A single phenylalanine sits near the C-terminus of this target, a DUF3606 domain-containing protein from Flavobacteriales, at the end of a hydrophobic helical stripe edged with charged residues.

The target sequence is: MSKETKKRNKYNEDILEAVSIRYGVTVDYVRKCLRDVRVGIVPDQIKKEYNQGAKALETVVEKTVQNFINK

The starting design, a 94-residue minibinder, is: SEELEEFIREIRFLFYIIAKRIAERLEARGVEKSKIAKAIAELAKIFEKISESEIIAMAEEILKKSGKPGKSTLFDLIEPAAEILEKAEKKENQ

Computed backbone of the complex, before any changes:
Amino acid sequence: MSKETKKRNKYNEDILEAVSIRYGVTVDYVRKCLRDVRVGIVPDQIKKEYNQGAKALETVVEKTVQNFINK
Amino acid sequence: SEELEEFIREIRFLFYIIAKRIAERLEARGVEKSKIAKAIAELAKIFEKISESEIIAMAEEILKKSGKPGKSTLFDLIEPAAEILEKAEKKENQ
């Protein structure tokens, strides 16, 4: 499962899984929502929650990386 | 309490995920592996200084606000974890 197919997936697998569990859907369904293959109120909520989680993670990571590089 | 223990485990797992993403970003930027290991060791020290009482307080706040059932997710925990890291970074700068 931790193979090259992960390289084609630009989404964070841990956040995808977390959102899928919360909404009772598959990770693939979450991906479809993010690509606008599934639309509606629930897909919009899924997209919003994924993007909020990914943004928060990216913010923490970017700040720490910048601090390390600037040393 | 079983739910509190599970939450503490999830917070500690989230710190691992943050460290993993940092290592991946540093490697993508061409940082030498020995320097990456050093950075991760520094992060581990910061995480070690975060007390269990701070984690428990965060758990209580999330449960109050969420109202959502059951299984906690990394998604619910990322903002609180980011706040803890920012707080810890400010303490080191002082």

That phenylalanine is F68, and binder L26, V31 and A39 surround it. The binder's helix 1 follows target L57, V60, V61, T64 and V65, with salt bridges to target D14 and E62, while helix 4 runs alongside, over target G53 and A56.

All the structures and binding changes here are computational predictions, not observations. Each mutant is compared with its parent, the best design so far, and only an improvement is carried forward.

## Mutant 1: V31A

After V31A, the predicted affinity for the target is lower. This loop valine rests against target F68; alanine does not hold that contact, and binder L26 slips off the ring too. Losing both together probably leaves the phenylalanine poorly covered.

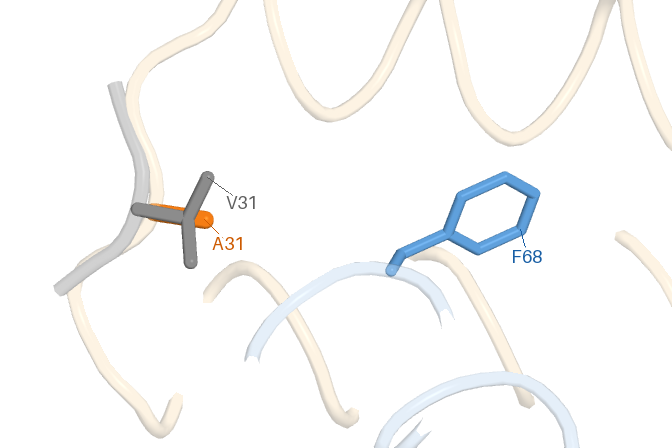
V31A beside target F68, with the old side chain gray, the new one orange and target residues blue. In every panel, a dashed line is a polar contact in that particular model; the discussion ignores those that don't recur across predictions.

## Mutant 2: I78R/A82G

If we introduce I78R/A82G, we see looser predicted binding. In the parent's helix 4, I78 covers target G53, A56 and L57, and A82 meets target V60. The mutant cannot be placed reliably. Either a charge on this nonpolar patch or a helix-loosening glycine could be responsible.

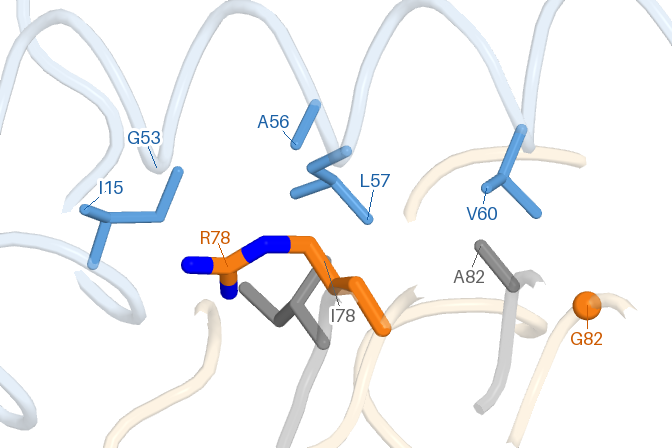
I78R/A82G with target I15, G53, A56, L57 and V60.

## Mutant 3: I18D/T73S

With I18D/T73S, modelled binding weakens sharply. In the parent, I18 of helix 1 lies against target V60, whereas loop residue T73 only grazes target R22. No dependable pose emerges. I suspect the cost of burying an aspartate, although the mutations are not separated.

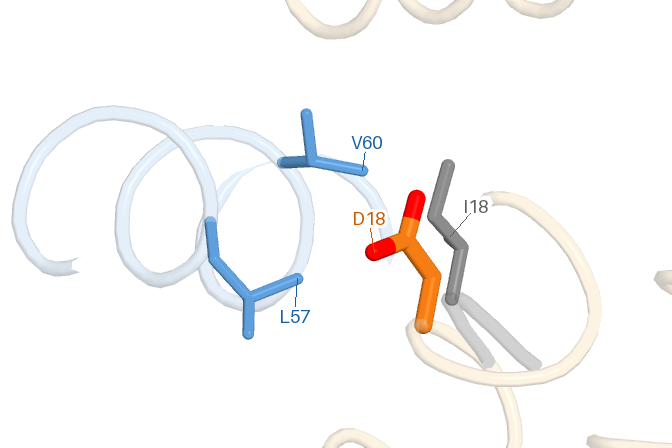
I18D with target L57 and V60.

## Mutant 4: A39I

The predicted outcome of A39I is no real change in binding. Either side chain reaches target F68 from helix 2. Binder L26 loses the ring while binder N93 gains a hydrogen bond to target K71, so the extra bulk seems merely to trade contacts.

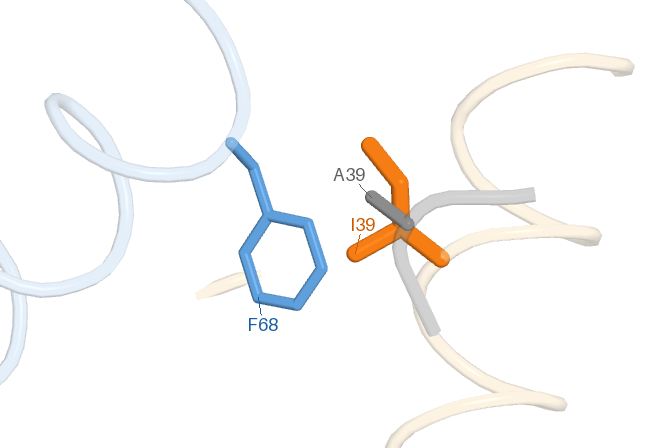
A39I beside target F68.

## Mutant 5: I17P/D76E/E79D

From what the model says, I17P/D76E/E79D likely diminishes binding a great deal. The parent's I17 touches target D14, while the two helix 4 acids have no stable target partner. The mutant's placement is uncertain. Proline, lacking a backbone NH, could disrupt helix 1, but the other mutations may contribute.

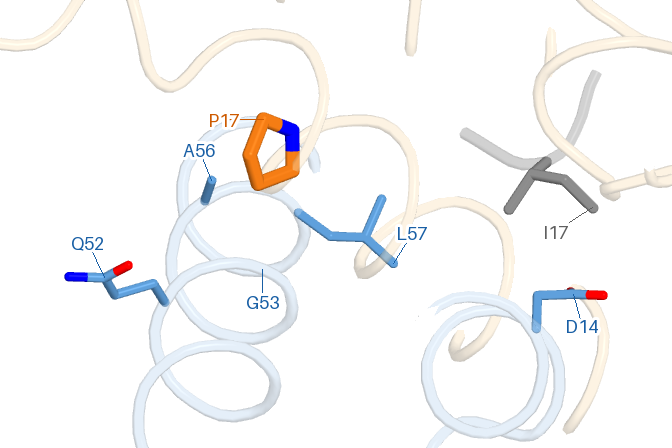
I17P laid onto the parent's pose, near target D14, A56 and L57.

## Mutant 6: E89V

After E89V, the computed affinity is about the same. The glutamate, late in helix 4, just brushes target N67, and valine makes no lasting contact, so there is apparently little to lose.

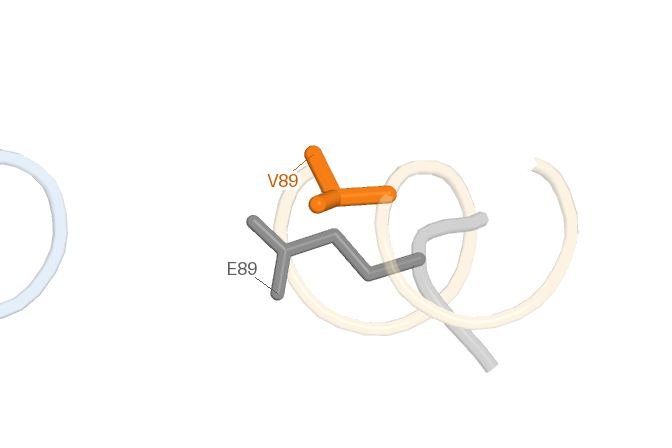
E89V with the parent laid onto the new pose and no target residue close enough to draw.

## Mutant 7: I17Y/R25M

If we introduce I17Y/R25M, we can expect much looser binding. Both sit in helix 1, where I17 meets target D14 and R25 lies across target V61 while pairing with E62. Crowding by tyrosine or the removal of arginine could matter, but without a trustworthy pose I cannot say which.

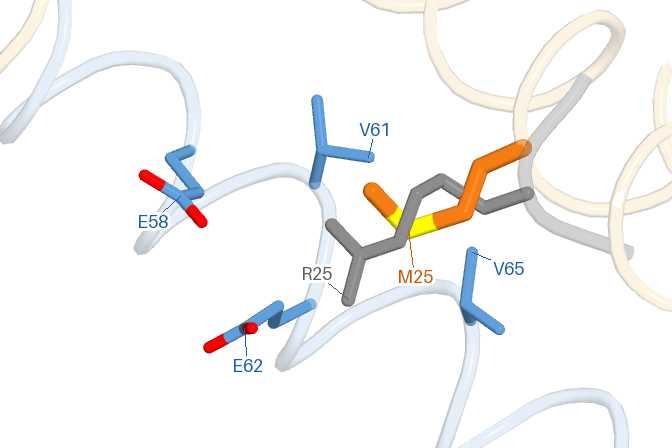
R25M with target E58, V61, E62 and V65.

## Mutant 8: V31I

With V31I, predicted binding holds steady. Isoleucine, like alanine, loses regular contact with target F68, but this time binder L26 keeps the ring and binder L74 picks up target E49. Position 31's own contact therefore looks dispensable.

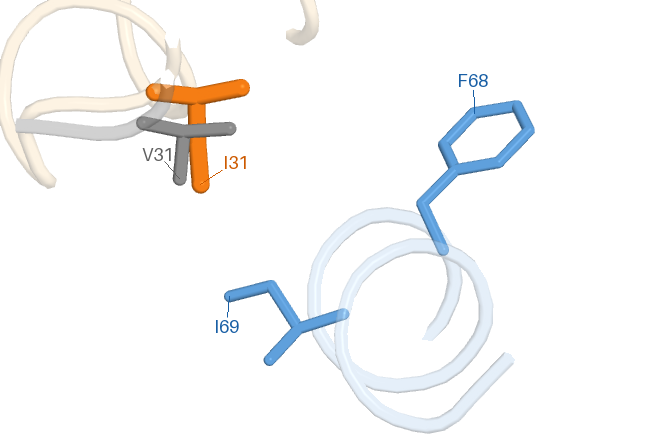
V31I with target F68 and I69.

## Mutant 9: R25Y

The computed outcome of R25Y is essentially unchanged binding. Tyrosine gives up the salt bridge to target E62 and spreads over V61, E62 and V65, which may compensate. Around target F68, binder L43 and I46 take over from L26 and A39.

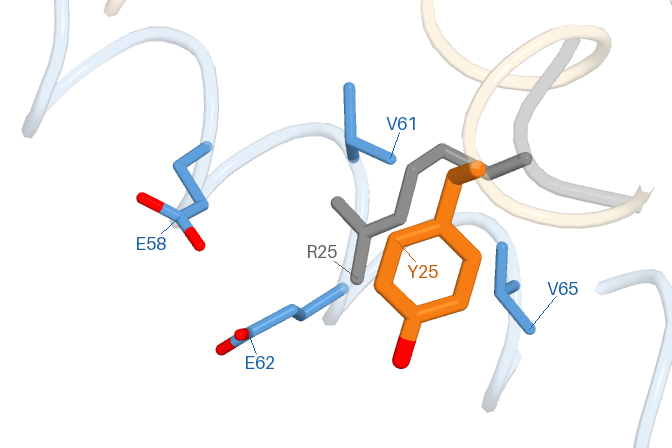
R25Y with target E58, V61, E62 and V65.

## Mutant 10: R29Y/L43M/K68V

According to the model, R29Y/L43M/K68V likely has no real effect on binding. On helix 1, Y29 still touches target I69 and exchanges the E62 salt bridge for contact with target V65 and a hydrogen bond to Q66, perhaps an even trade. Binder position 43 loses a faint touch on target T64, and loop position 68 stays unengaged.

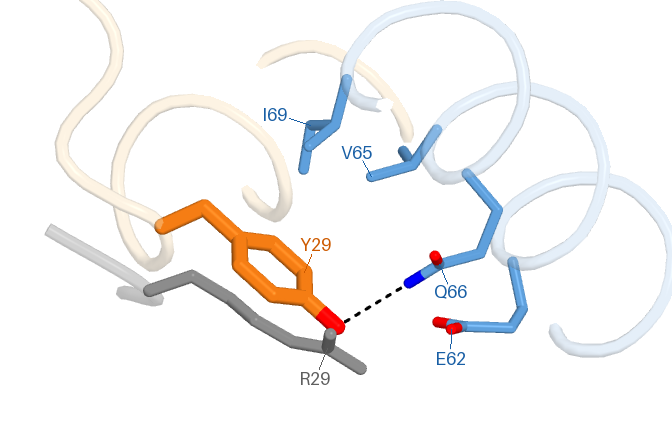
R29Y with target E62, V65, Q66 and I69.

## Mutant 11: I22V/T73Y

After I22V/T73Y, the predicted affinity is higher, and this becomes the parent. In helix 1, valine keeps target V61 and T64 and adds V65, while Y73 loses threonine's slight touch on target R22. Binder L26 shifts from target V65 to I69, and binder E89 now hydrogen-bonds to target N67. The smaller valine may let the helices settle together, though neither mutation is tested alone.

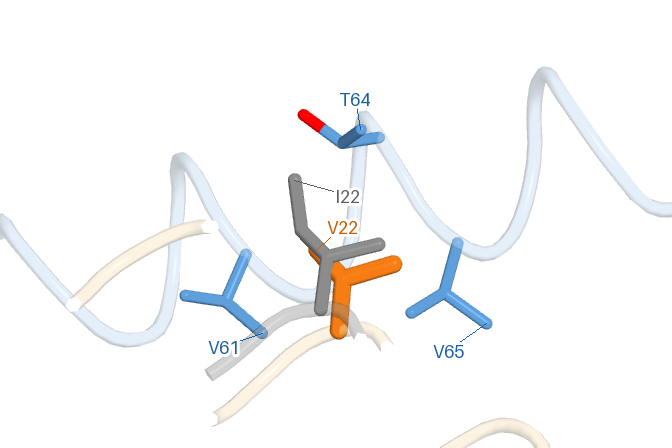
I22V with target V61, T64 and V65.

## Mutant 12: L14Y

If we introduce L14Y, we see far looser binding in the model. On helix 1, leucine grazes target L57 and tyrosine grazes target A18 instead, while binder L26 regains target V65. These small shifts do not explain so large a loss.

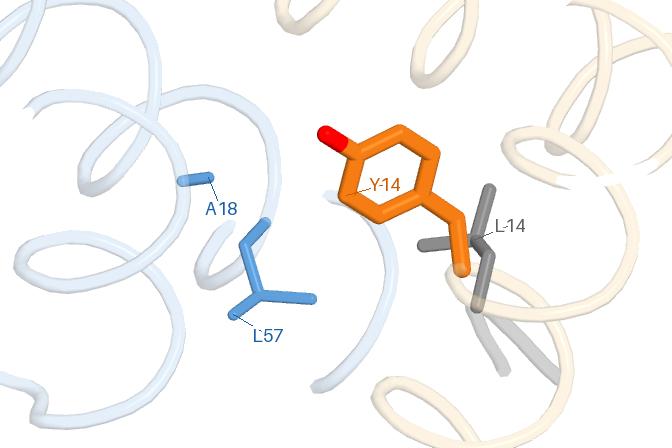
L14Y with target A18 and L57.

## Mutant 13: E89K

With E89K, computed binding stays level. Lysine lies against target N67 and hydrogen-bonds to it, just as glutamate does. An amide both donates and accepts hydrogen bonds, which may be why either charge serves.

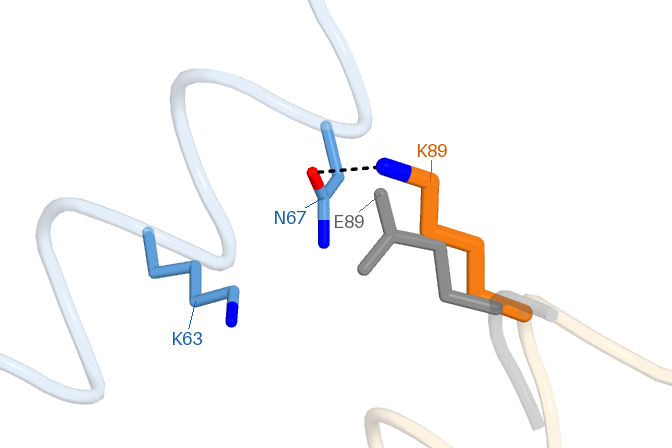
E89K with target K63 and N67.

## Mutant 14: F75I/E89D

The outcome of F75I/E89D is a predicted gain in binding, and both are kept. In the parent's helix 4, F75 spans target I15, A18, V19, E49 and G53; isoleucine retains only I15 and A18. Binder D89 touches target N67 without the hydrogen bond. Shrinking contacts do not account for a gain, though the ring may have been too tight a fit.

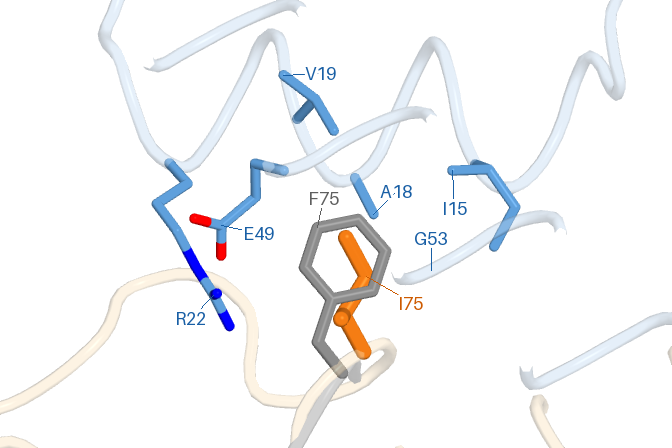
F75I with target I15, A18, V19, R22, E49 and G53.

## Mutant 15: F13K/R21Y/I62V

From what the model says, F13K/R21Y/I62V likely enhances binding, giving a new parent. On helix 1, Y21 gives up arginine's salt bridge to target E58, keeps L57 and V61, and hydrogen-bonds to target N12 and D14. Binder K13 skims target E17 where phenylalanine skimmed D14, and position 62 in helix 3 stays off the target. Binder I18 and I75 also pick up target V60 and V19, respectively. Tyrosine is an appealing explanation, its ring on the stripe and its hydroxyl suited to the polar rim, but the credit belongs to the set.

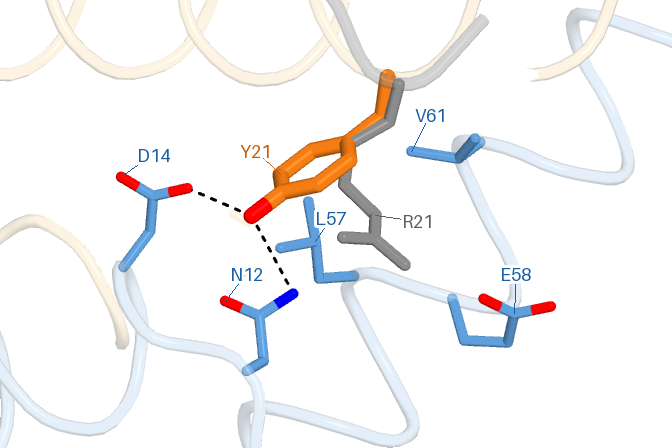
R21Y with target N12, D14, L57, E58 and V61.

## Mutant 16: Y73L/L74I/E86M

After Y73L/L74I/E86M, the modelled affinity is much the same. In helix 4, M86 finds target K63, which the parent's glutamate no longer holds, while I74 largely withdraws from target A18. Binder S72 moves onto A18, binder I75 leaves target V19, and position 73 grazes target R22 either way. Gains and losses may cancel.

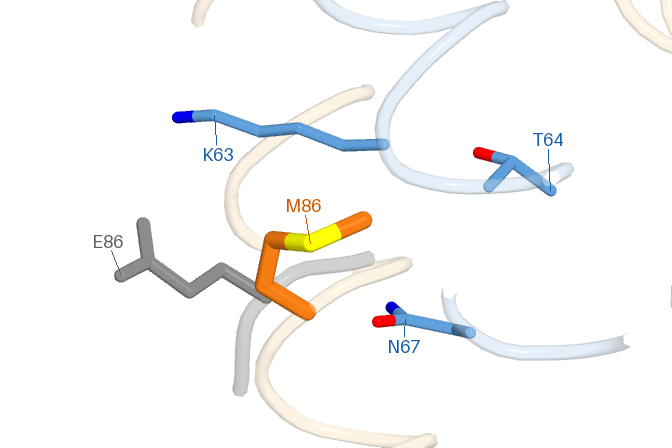
E86M with target K63, T64 and N67.

## Mutant 17: D76Q

If we introduce D76Q, we see tighter predicted binding, and the mutation is carried forward. The helix 4 aspartate has a salt bridge to target R22; glutamine lies against that arginine and hydrogen-bonds to target E49. Binder Y73 settles onto R22 as well, and binder I75 reaches target E49 and G53. A neutral amide probably suits this spot between opposite charges, where an acid would repel E49.

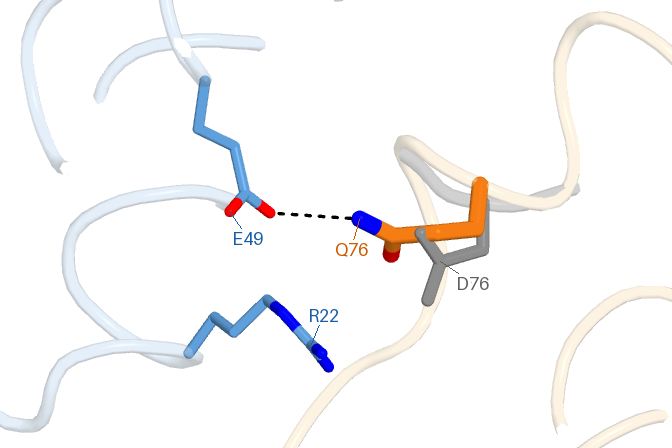
D76Q with target R22 and E49.

## Mutant 18: I75H/E86M

With I75H/E86M, binding is predicted to weaken. Histidine keeps target A18, V19 and E49, exchanges G53 for I15 and R22, and hydrogen-bonds to E49, while binder M86 again meets target K63. However, binder Q76 and S72 lose their hydrogen bonds to target E49 and R22, and binder K71 leaves target I21. Since E86M also appears in a neutral mutant, I suspect histidine of disturbing this network.

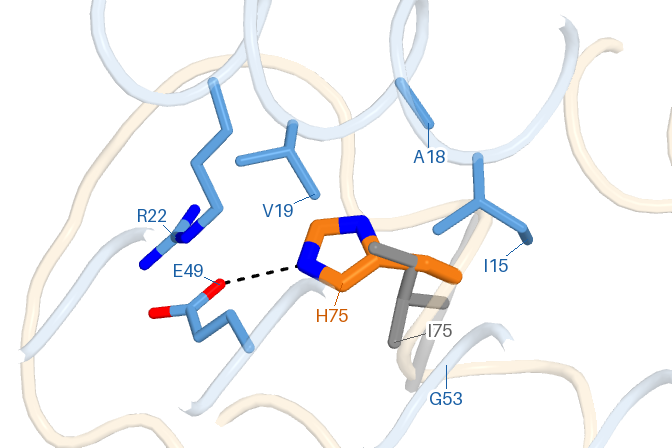
I75H with target I15, A18, V19, R22, E49 and G53.

## Mutant 19: V22R/I78L

The expected outcome of V22R/I78L is a large loss of binding. The parent's V22 nestles among target V61, T64 and V65, and its I78 covers target G53, A56 and L57. The mutant has no reliable pose. A long, charged arginine seems ill suited to the stripe, though leucine's different branching may also cost something.

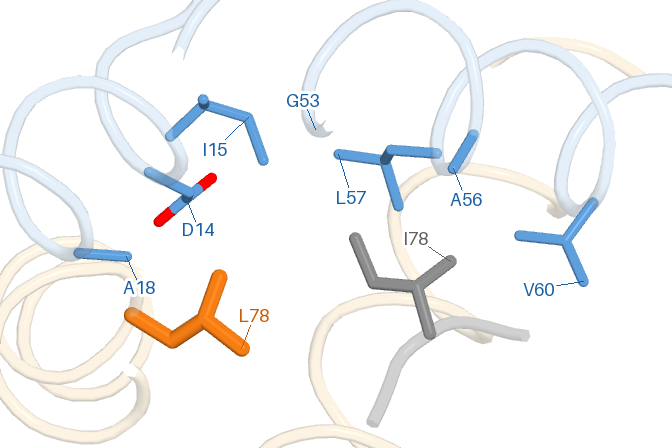
I78L laid onto the parent's pose, near target G53, A56, L57 and V60.

## What the target wants

The best design is mutant 17, which carries F13K/R21Y/I22V/I62V/T73Y/F75I/D76Q/E89D and is predicted to bind far better than the start, with a confidently modelled interface.

Its sequence is: SEELEEFIREIRKLFYIIAKYVAERLEARGVEKSKIAKAIAELAKIFEKISESEIIAMAEEVLKKSGKPGKSYLIQLIEPAAEILEKADKKENQ

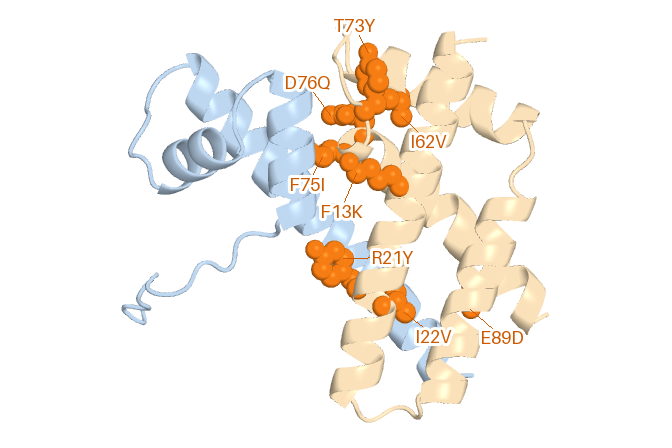
The final complex, with the target pale blue, the binder pale orange and side chains that differ from the start as orange spheres.

The predictions favor compact aliphatic side chains along the target's stripe from G53 to V65, supplied by binder I17, I18, V22, I75, I78 and A82. They also favor keeping target F68 covered, here by binder L26, K35 and A39.

At the rim, they favor neutral residues that both pack and hydrogen-bond: glutamine at binder position 76, between target R22 and E49, and, less certainly, tyrosine at 21, reaching target N12 and D14. Binder R25 and R29 pair with target E62, though either tolerates tyrosine, and binder position 89 is permissive.

The predictions argue against tyrosine at binder position 14 and alanine at 31. On the weaker evidence of combined mutations, they also disfavor charges at 18, 22 and 78, histidine at 75, and proline or glycine within the contacting helices.